Interviewer: What is the target, and where does the binder sit?

Designer: It is an antitoxin Xre/MbcA/ParS-like toxin-binding domain-containing protein from an unclassified Desulfovibrio, possibly just one domain of it. The site spans several helices and nearby loops, mixing hydrophobic and basic side chains.

Interviewer: The target sequence is: MPATCQTQAPVSRHAASPIVDFSAKADRDRLSPSAIKGFCNIMAKWSIRDADAKALLGVVSNGRYYVMKKAPESALLSQDELHRVSFLVGIFKALHILFGEELADAWVQRPNQNRIFRGATPLAYLIRGGLPAFQTVRRLLDARRGGQA

The starting design, a 67-residue minibinder, is: QEDKKYIIKFLNKLTEKAKRRGNSKLADILEALLIEFVVNPESKFFKAFKKYGDEEKLKKFIKKLAK

This is the structural model for those sequences.
């Protein structure tokens, strides 16, 4: 039967709502392996050092970070970490819509004169500002795409 | 909303299909798109996808992420 719209957590597996919600631990745990794999793939494509990748994910523990990288099927990400991955996937996607493949993958490490970055790299901006900076960069890239019909 | 449920259902269906075929890499990519969609369902990419059924943009993105 068609599911009715449910915008509220938690999600019942019998309730005909397939909505994934990061507030529910079961949903976080289900998505965590794919999230860390997607994160690592993006870091590889952007050529990001592990120290900077750890900072982007907001992980404090070196041990935990490297365990998740080596054993992604066992990864359990927090809501904050999943939000960070979500924004990074969006930024990656927006870059590949806007630019050719080489520039799209180089962009985060190129010094950028936009008022937001003021000559620093977008990578440095993202690391320093955390989730608010992720949102700002995502919004910047979306605004550039808004000129297309 | 109904459009959000449609896209989630579509991504889940494709993910299950990929898993049945043993294509774990594709399944992981599709779940990454779901992770993005949950936080930012109003992005212009998903709005354009819904409006035009832009499977080709989805395939192109999947190819880039899979490389």
């Amino acid at each position: 039967m068609p599911a009715t719209c449910q915008t509220q957590a938690p999600v019942s597996r019998h309730a005909a709502s397939p909505i994934v919600d990061f507030s529910a631990k079961a949903d976080r745990d289900r998505l965590s392996p794919s999230a860390i794999k997607g994160f690592c793939n993006i870091m590889a494509k952007w050529s990001i050092r592990d120290a900077d990748a750890k900072a982007l994910l907001g992980v404090v523990s070196n041990g935990r970070y490297y365990v998740m990288k080596k054993a992604p099927e066992s990864a359990l990400l927090s809501q904050d970490e999943l939000h960070r991955v979500s924004f990074l996937v969006g930024i990656f996607k927006a870059l590949h819509i806007l630019f050719g493949e080489e520039l799209a993958d180089a962009w985060v490490q190129r010094p950028n004169q936009n008022r937001i970055f003021r000559g620093a790299t977008p990578l440095a901006y993202l690391i320093r500002g955390g989730l608010p900076a992720f949102q700002t960069v995502r919004r910047l890239l979306d605004a550039r795409r808004g000129g297309q019909a | 909303q109904e459009d959000k449920k449609y896209i989630i259902k579509f991504l889940n269906k494709l993910t299950e299909k990929a898993k049945r075929r043993g294509n774990s890499k594709l399944a992981d990519i599709l779940e990454a798109l779901l992770i993005e969609f949950v936080v930012n369902p109003e992005s212009k990419f998903f709005k354009a996808f819904k409006k035009y059924g832009d499977e080709e943009k989805l395939k192109k993105f999947i190819k880039k992420l899979a490389k």

Designer: Every structure and outcome here is computed, not measured.

Interviewer: Might changing the binder's glutamine 1 to glutamate and valine 38 to leucine weaken binding?

Designer: Yes, far poorer binding is predicted, with no reliable placement. Gln1 makes no lasting contact, while Val38, in helix 2, rests against the target's Val20 and Phe22. Leucine may crowd that spot.

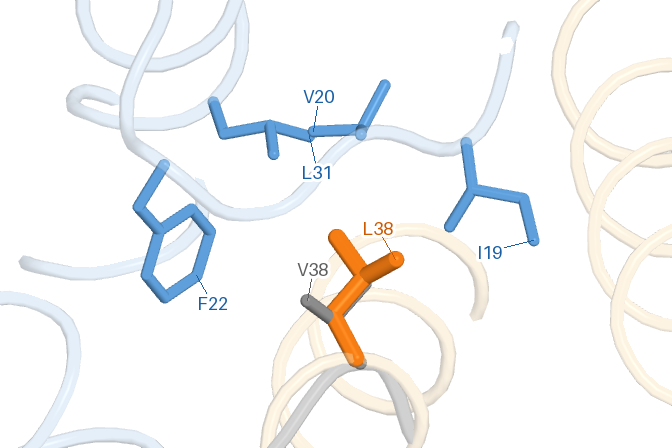
Valine 38 to leucine near the target's Val20 and Phe22, with the old side chain gray, the new orange and target residues blue. Each close-up shows one of several predicted models, with close polar atoms joined by dashes; a bond that most other predictions lack is treated as absent in the text.

Interviewer: How does isoleucine 35 to valine, with lysine 67 to valine, compare?

Designer: Predicted affinity closely matches the start, which stays. In helix 2, Val35 keeps the target's Leu31 and Ser86 and trades Ala35 for Phe22, a plausibly even exchange. Terminal Val67 meets the target's Asn41.

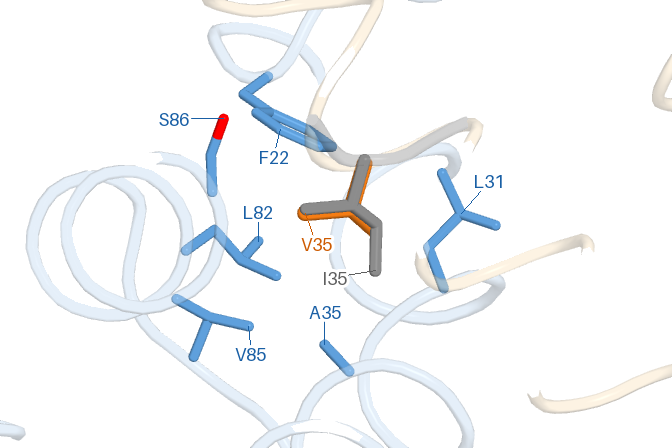
Isoleucine 35 to valine near the target's Phe22, Leu31 and Ser86.

Interviewer: With isoleucine 29 to methionine, alanine 32 to isoleucine and phenylalanine 46 to tyrosine, is binding kept, gained or lost?

Designer: Likely gained, so all three carry forward. Ala32 only grazes the target's Val89; Ile32 lies against Ser34, Gly38 and Val89, perhaps filling the space a glycine leaves. Met29 makes no lasting contact, and Tyr46, in helix 3, brushes the target's Lys93. No change is tested alone.

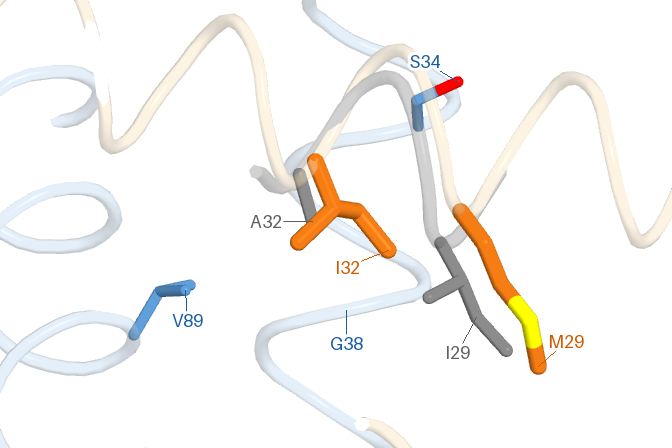
Alanine 32 to isoleucine and isoleucine 29 to methionine, with the target's Ser34, Gly38 and Val89.

Interviewer: Consider isoleucine 8 to arginine, isoleucine 32 to leucine and phenylalanine 45 to proline. Do they raise, lower or preserve binding?

Designer: They lower predicted binding. Leu32 retains only the target's Gly38, and Pro45 loses Lys93 and may disturb helix 3. Arg8, in helix 1, merely skims the target.

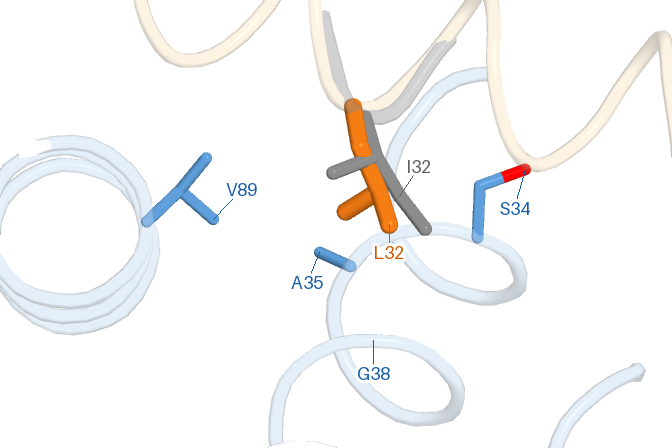
Isoleucine 32 to leucine near the target's Ser34, Gly38 and Val89.

Interviewer: Might glutamate 31 to tyrosine and glutamate 36 to histidine bind more poorly?

Designer: Yes, much poorer binding is expected, and the placement becomes uncertain. These helix 2 glutamates form salt bridges with the target's Arg30 and Lys93, respectively. Rings may fit badly there, besides removing the charges.

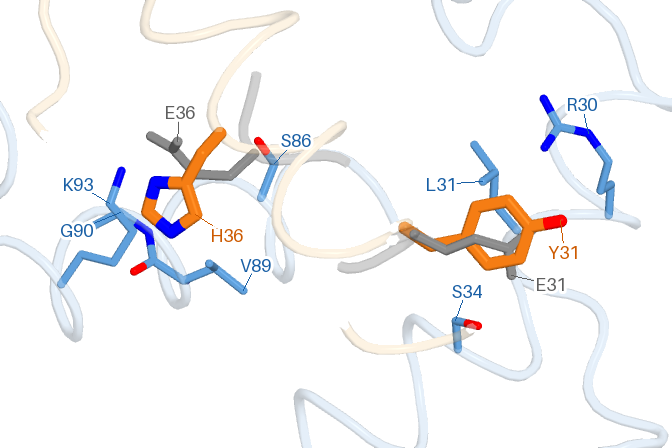
Glutamate 31 to tyrosine and glutamate 36 to histidine, overlaid on the earlier pose near the target's Arg30 and Lys93.

Interviewer: How do leucine 33 to methionine and serine 43 to aspartate compare with the best design so far?

Designer: They outperform it in predicted affinity, and both are kept. Ser43, in a loop, hardly reaches the target, whereas Asp43 forms salt bridges with its Lys93, Arg138 and Arg145. That basic cluster probably outweighs repulsion from the target's nearby Asp142. The binder's Glu36 also gains Arg138, while Met33 makes no lasting contact.

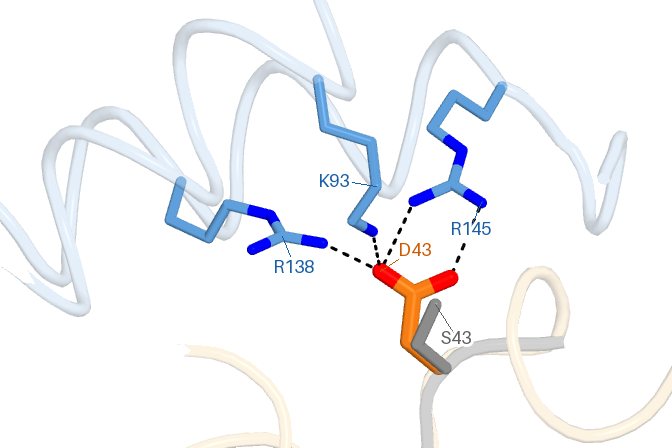
Serine 43 to aspartate beside the target's Lys93, Arg138 and Arg145.

Interviewer: Do glutamate 31 to glutamine and glutamate 36 to aspartate keep, gain or lose binding?

Designer: They likely keep it, without displacing the best design so far. Gln31 gives up the salt bridge to the target's Arg30, but the shorter Asp36 still pairs with Lys93 and Arg138.

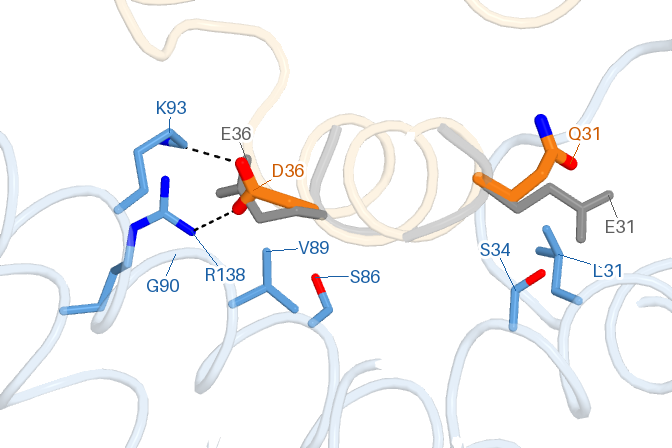
Glutamate 36 to aspartate and glutamate 31 to glutamine, with the target's Ser34, Lys93 and Arg138.

Interviewer: Consider aspartate 28 to asparagine and isoleucine 32 to serine. What happens?

Designer: Predicted binding drops sharply, with no dependable pose. Asparagine lacks the charge that pairs Asp28, in helix 2, with the target's Lys37, and small, polar serine probably cannot cover Gly38 and Val89 as isoleucine does.

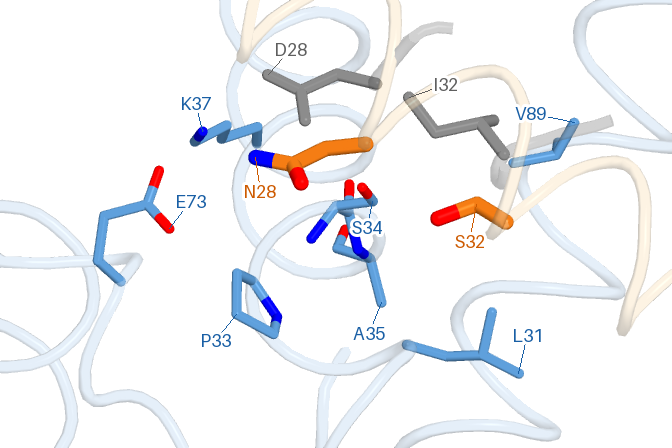
Aspartate 28 to asparagine and isoleucine 32 to serine, overlaid on the earlier pose near the target's Lys37 and Val89.

Interviewer: Might glutamate 36 to glutamine and phenylalanine 61 to glutamine weaken binding?

Designer: Yes, greatly, the predictions say, and the binder shifts. Gln36 replaces its salt bridges with a hydrogen bond to the target's Lys93. In helix 4, Phe61 lies against the target's Phe92 and Lys93, contacts that Gln61 loses.

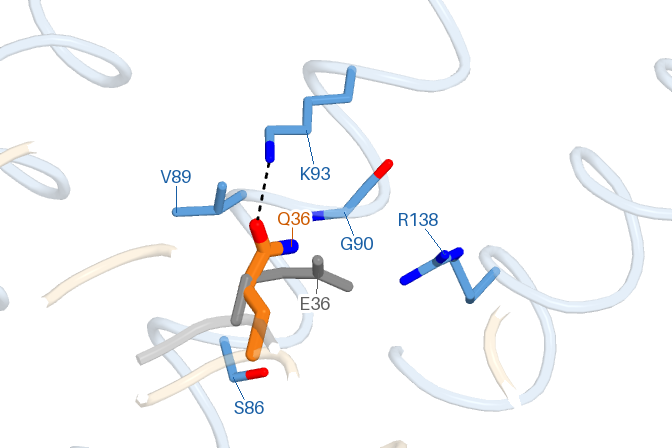
Glutamate 36 to glutamine near the target's Lys93 and Arg138.

Interviewer: How does a variant with serine 24 to lysine, glutamate 36 to aspartate and valine 39 to arginine compare?

Designer: Its predicted affinity falls short. Asp36 keeps its salt bridges, so I suspect the other helix 2 changes. Arg39 loses the target's Phe22 and brings charge beside Phe87. Lys24 pairs with the target's Glu73 but sits near the like-charged Lys37.

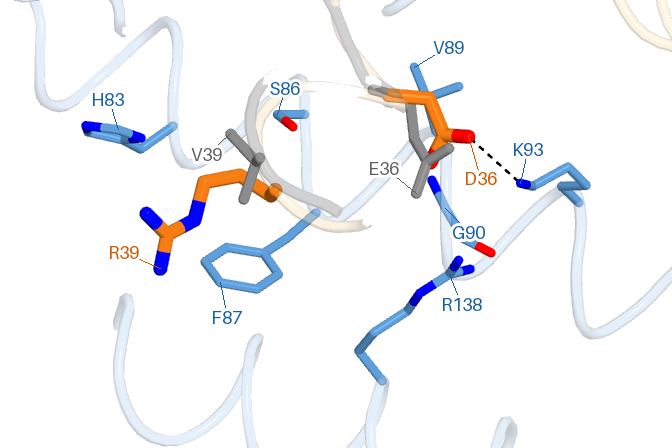
Glutamate 36 to aspartate and valine 39 to arginine, with the target's His83, Phe87 and Lys93.

Interviewer: With aspartate 28 to tyrosine and glutamate 36 to valine, is binding kept, gained or lost?

Designer: Likely kept, in a shifted pose; neither carries forward. Both positions lose their salt bridges, but Tyr28 covers the target's Ser34, Lys37 and Gly38, Val36 holds Val89, and the binder's Glu42 picks up Arg138. Those acids therefore seem replaceable when other contacts compensate.

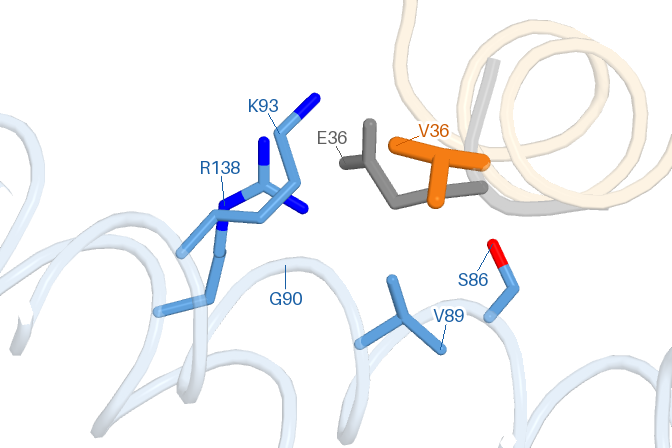
Glutamate 36 to valine near the target's Val89 and Lys93.

Interviewer: Consider isoleucine 8 to tryptophan, lysine 64 to aspartate and leucine 65 to lysine. What is the effect?

Designer: Predicted binding is far lower, and the binder moves. Trp8 reaches the target's Val20 and hydrogen-bonds to its Pro18 backbone. But in helix 4, position 64 loses the target's Lys45 and His96, and position 65 loses Ile42 and Phe92, a greasy patch that probably suits lysine poorly.

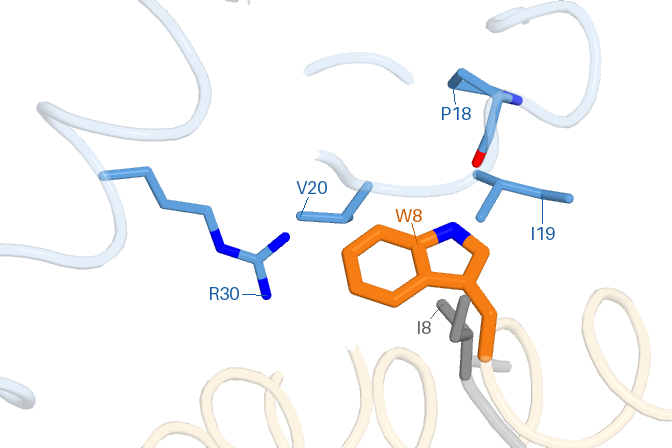
Isoleucine 8 to tryptophan near the target's Pro18 and Val20.

Interviewer: Might isoleucine 32 to valine and isoleucine 35 to arginine bind more poorly?

Designer: Yes, far poorer binding is expected, with no settled placement. Ile35 nestles against the target's Leu31 and Ala35, where a long, charged arginine is probably hard to accommodate. Val32 also offers less hydrophobic surface.

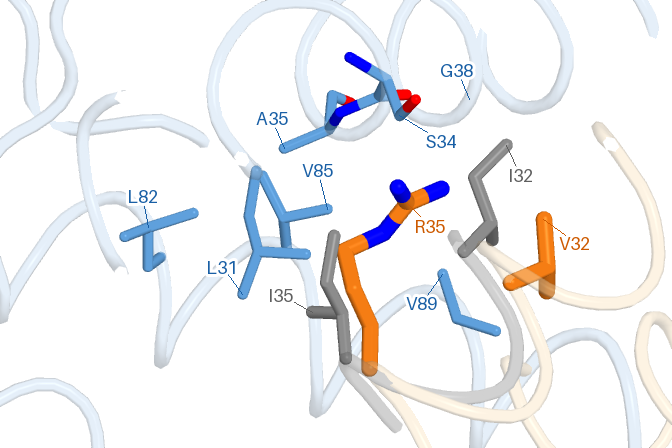
Isoleucine 35 to arginine and isoleucine 32 to valine, overlaid on the earlier pose near the target's Leu31, Ala35 and Val89.

Interviewer: How do glutamate 31 to glutamine and phenylalanine 61 to arginine compare?

Designer: They fall short in predicted affinity, and the pose moves. Gln31 still hydrogen-bonds to the target's Arg30, but Arg61 leaves Phe92 and Lys93. Since Gln31 is tolerated in an earlier variant, losing the ring is the likelier cause.

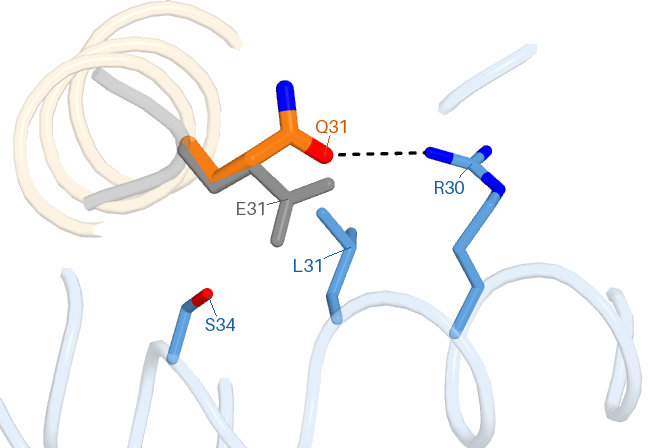
Glutamate 31 to glutamine near the target's Arg30, Leu31 and Ser34.

Interviewer: Do aspartate 43 to isoleucine and tyrosine 46 to aspartate keep, gain or lose binding?

Designer: They likely lose a great deal. Ile43 abandons the target's Lys93, Arg138 and Arg145. Asp46 makes no lasting contact, so an acid there apparently cannot substitute.

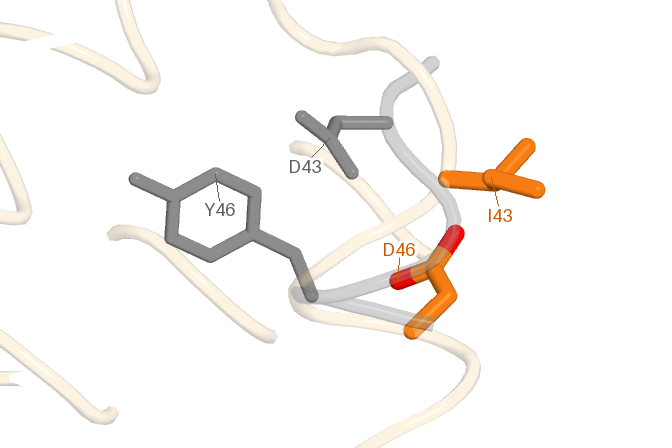
Aspartate 43 to isoleucine and tyrosine 46 to aspartate, with the old binder overlaid on the new pose and no target residue near enough to draw.

Interviewer: Consider valine 38 to glutamate and lysine 64 to glutamate. What do they do?

Designer: They lower predicted binding severely, leaving no trustworthy pose. Val38 adjoins the target's Ile19, Asp21 and Phe22, so glutamate would likely face both hydrophobic neighbours and a like charge. Reversing the charge of Lys64, beside the target's His96, may contribute.

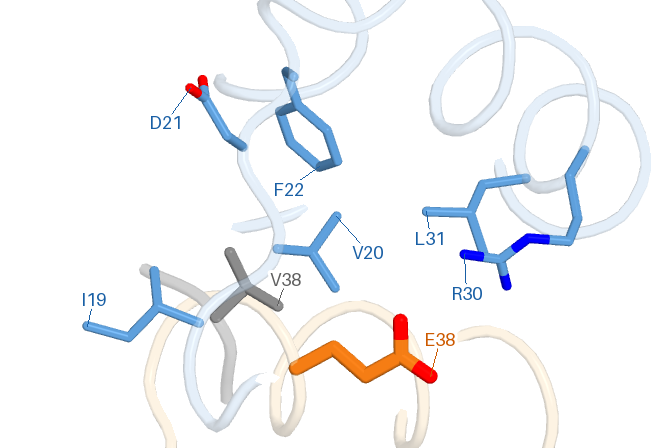
Valine 38 to glutamate near the target's Ile19, Asp21 and Phe22.

Interviewer: Might lysine 25 to aspartate and glutamate 31 to glutamine weaken binding?

Designer: No, this variant should bind better, and it becomes the best design so far. The contacts explain little: Asp25, in helix 2, makes no lasting contact, and Gln31 loses the target's Arg30. Nearby, Met29 gains the target's Gly38 and Ile32 its Ala35, so the helix may sit more snugly.

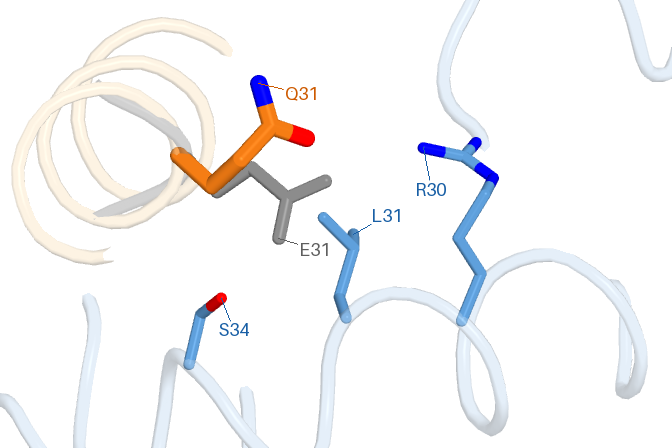
Glutamate 31 to glutamine beside the target's Arg30, Leu31 and Ser34.

Interviewer: How do isoleucine 35 to valine and glutamate 36 to aspartate compare?

Designer: They fall far short in predicted affinity, and the binder shifts. Val35 loses the target's Leu31, Ala35 and Ser86; Asp36 keeps Arg138 but loses Val89 and Lys93. Each is tolerated in an earlier variant, so shortening both neighbours together, or in this background, may be the problem.

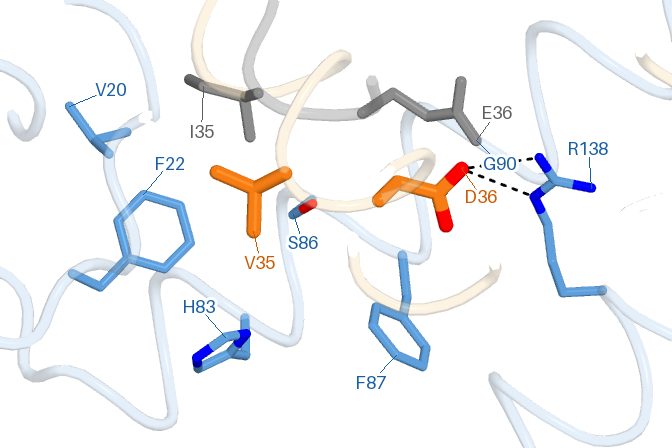
Glutamate 36 to aspartate and isoleucine 35 to valine, with the target's Phe22, Ser86 and Arg138.

Interviewer: With isoleucine 35 to tyrosine and aspartate 43 to tryptophan, is binding kept, gained or lost?

Designer: Likely lost, again with a shift. Tyr35 hydrogen-bonds to the target's His83 but leaves Leu31, Ala35 and Ser86, perhaps because of its bulk. Trp43 forfeits the salt bridges to the basic cluster.

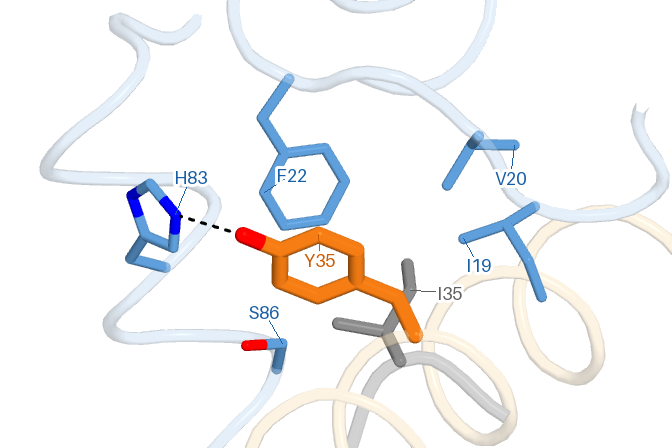
Isoleucine 35 to tyrosine near the target's Val20, Phe22 and His83, with the old binder overlaid on the new pose.

Interviewer: Which design is best overall?

Designer: The one carrying Asp25, Met29, Gln31, Ile32, Met33, Asp43 and Tyr46. It is predicted to bind far better than the start, with a confidently modelled interface.

Its sequence is: QEDKKYIIKFLNKLTEKAKRRGNSDLADMLQIMLIEFVVNPEDKFYKAFKKYGDEEKLKKFIKKLAK

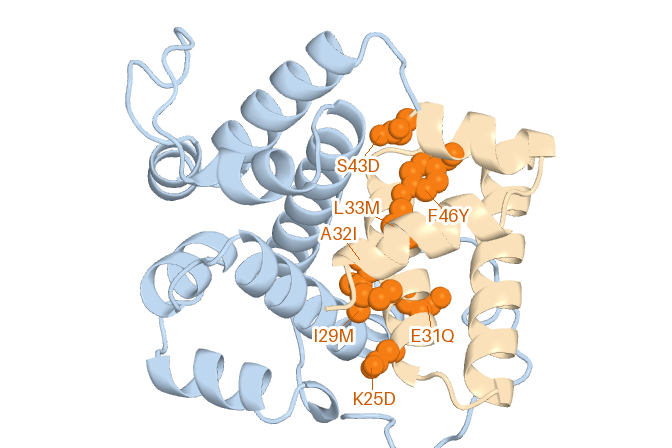
The final complex, with the target pale blue, the binder pale orange and side chains that differ from the start as orange spheres.

Interviewer: What does this target want from a binder?

Designer: With changes always grouped, individual roles are inferences. The predictions favor branched hydrophobic side chains along helix 2: Ile32 over the target's Gly38 and Val89, Ile35 against its Leu31 and Ala35, Val38 by its Val20, and Val39 by its Phe22 and Phe87. They favor the binder's Phe61 and Leu65 against the target's Phe92, and aspartate at 43 facing the target's Lys93, Arg138 and Arg145. Acids at binder positions 28 and 36 suit nearby basic residues but seem replaceable, and 31 needs no charge.

They disfavor charged or polar replacements at those hydrophobic positions, extra bulk at 35 or 38, shortening 35 and 36 together, and removing the acid at 43.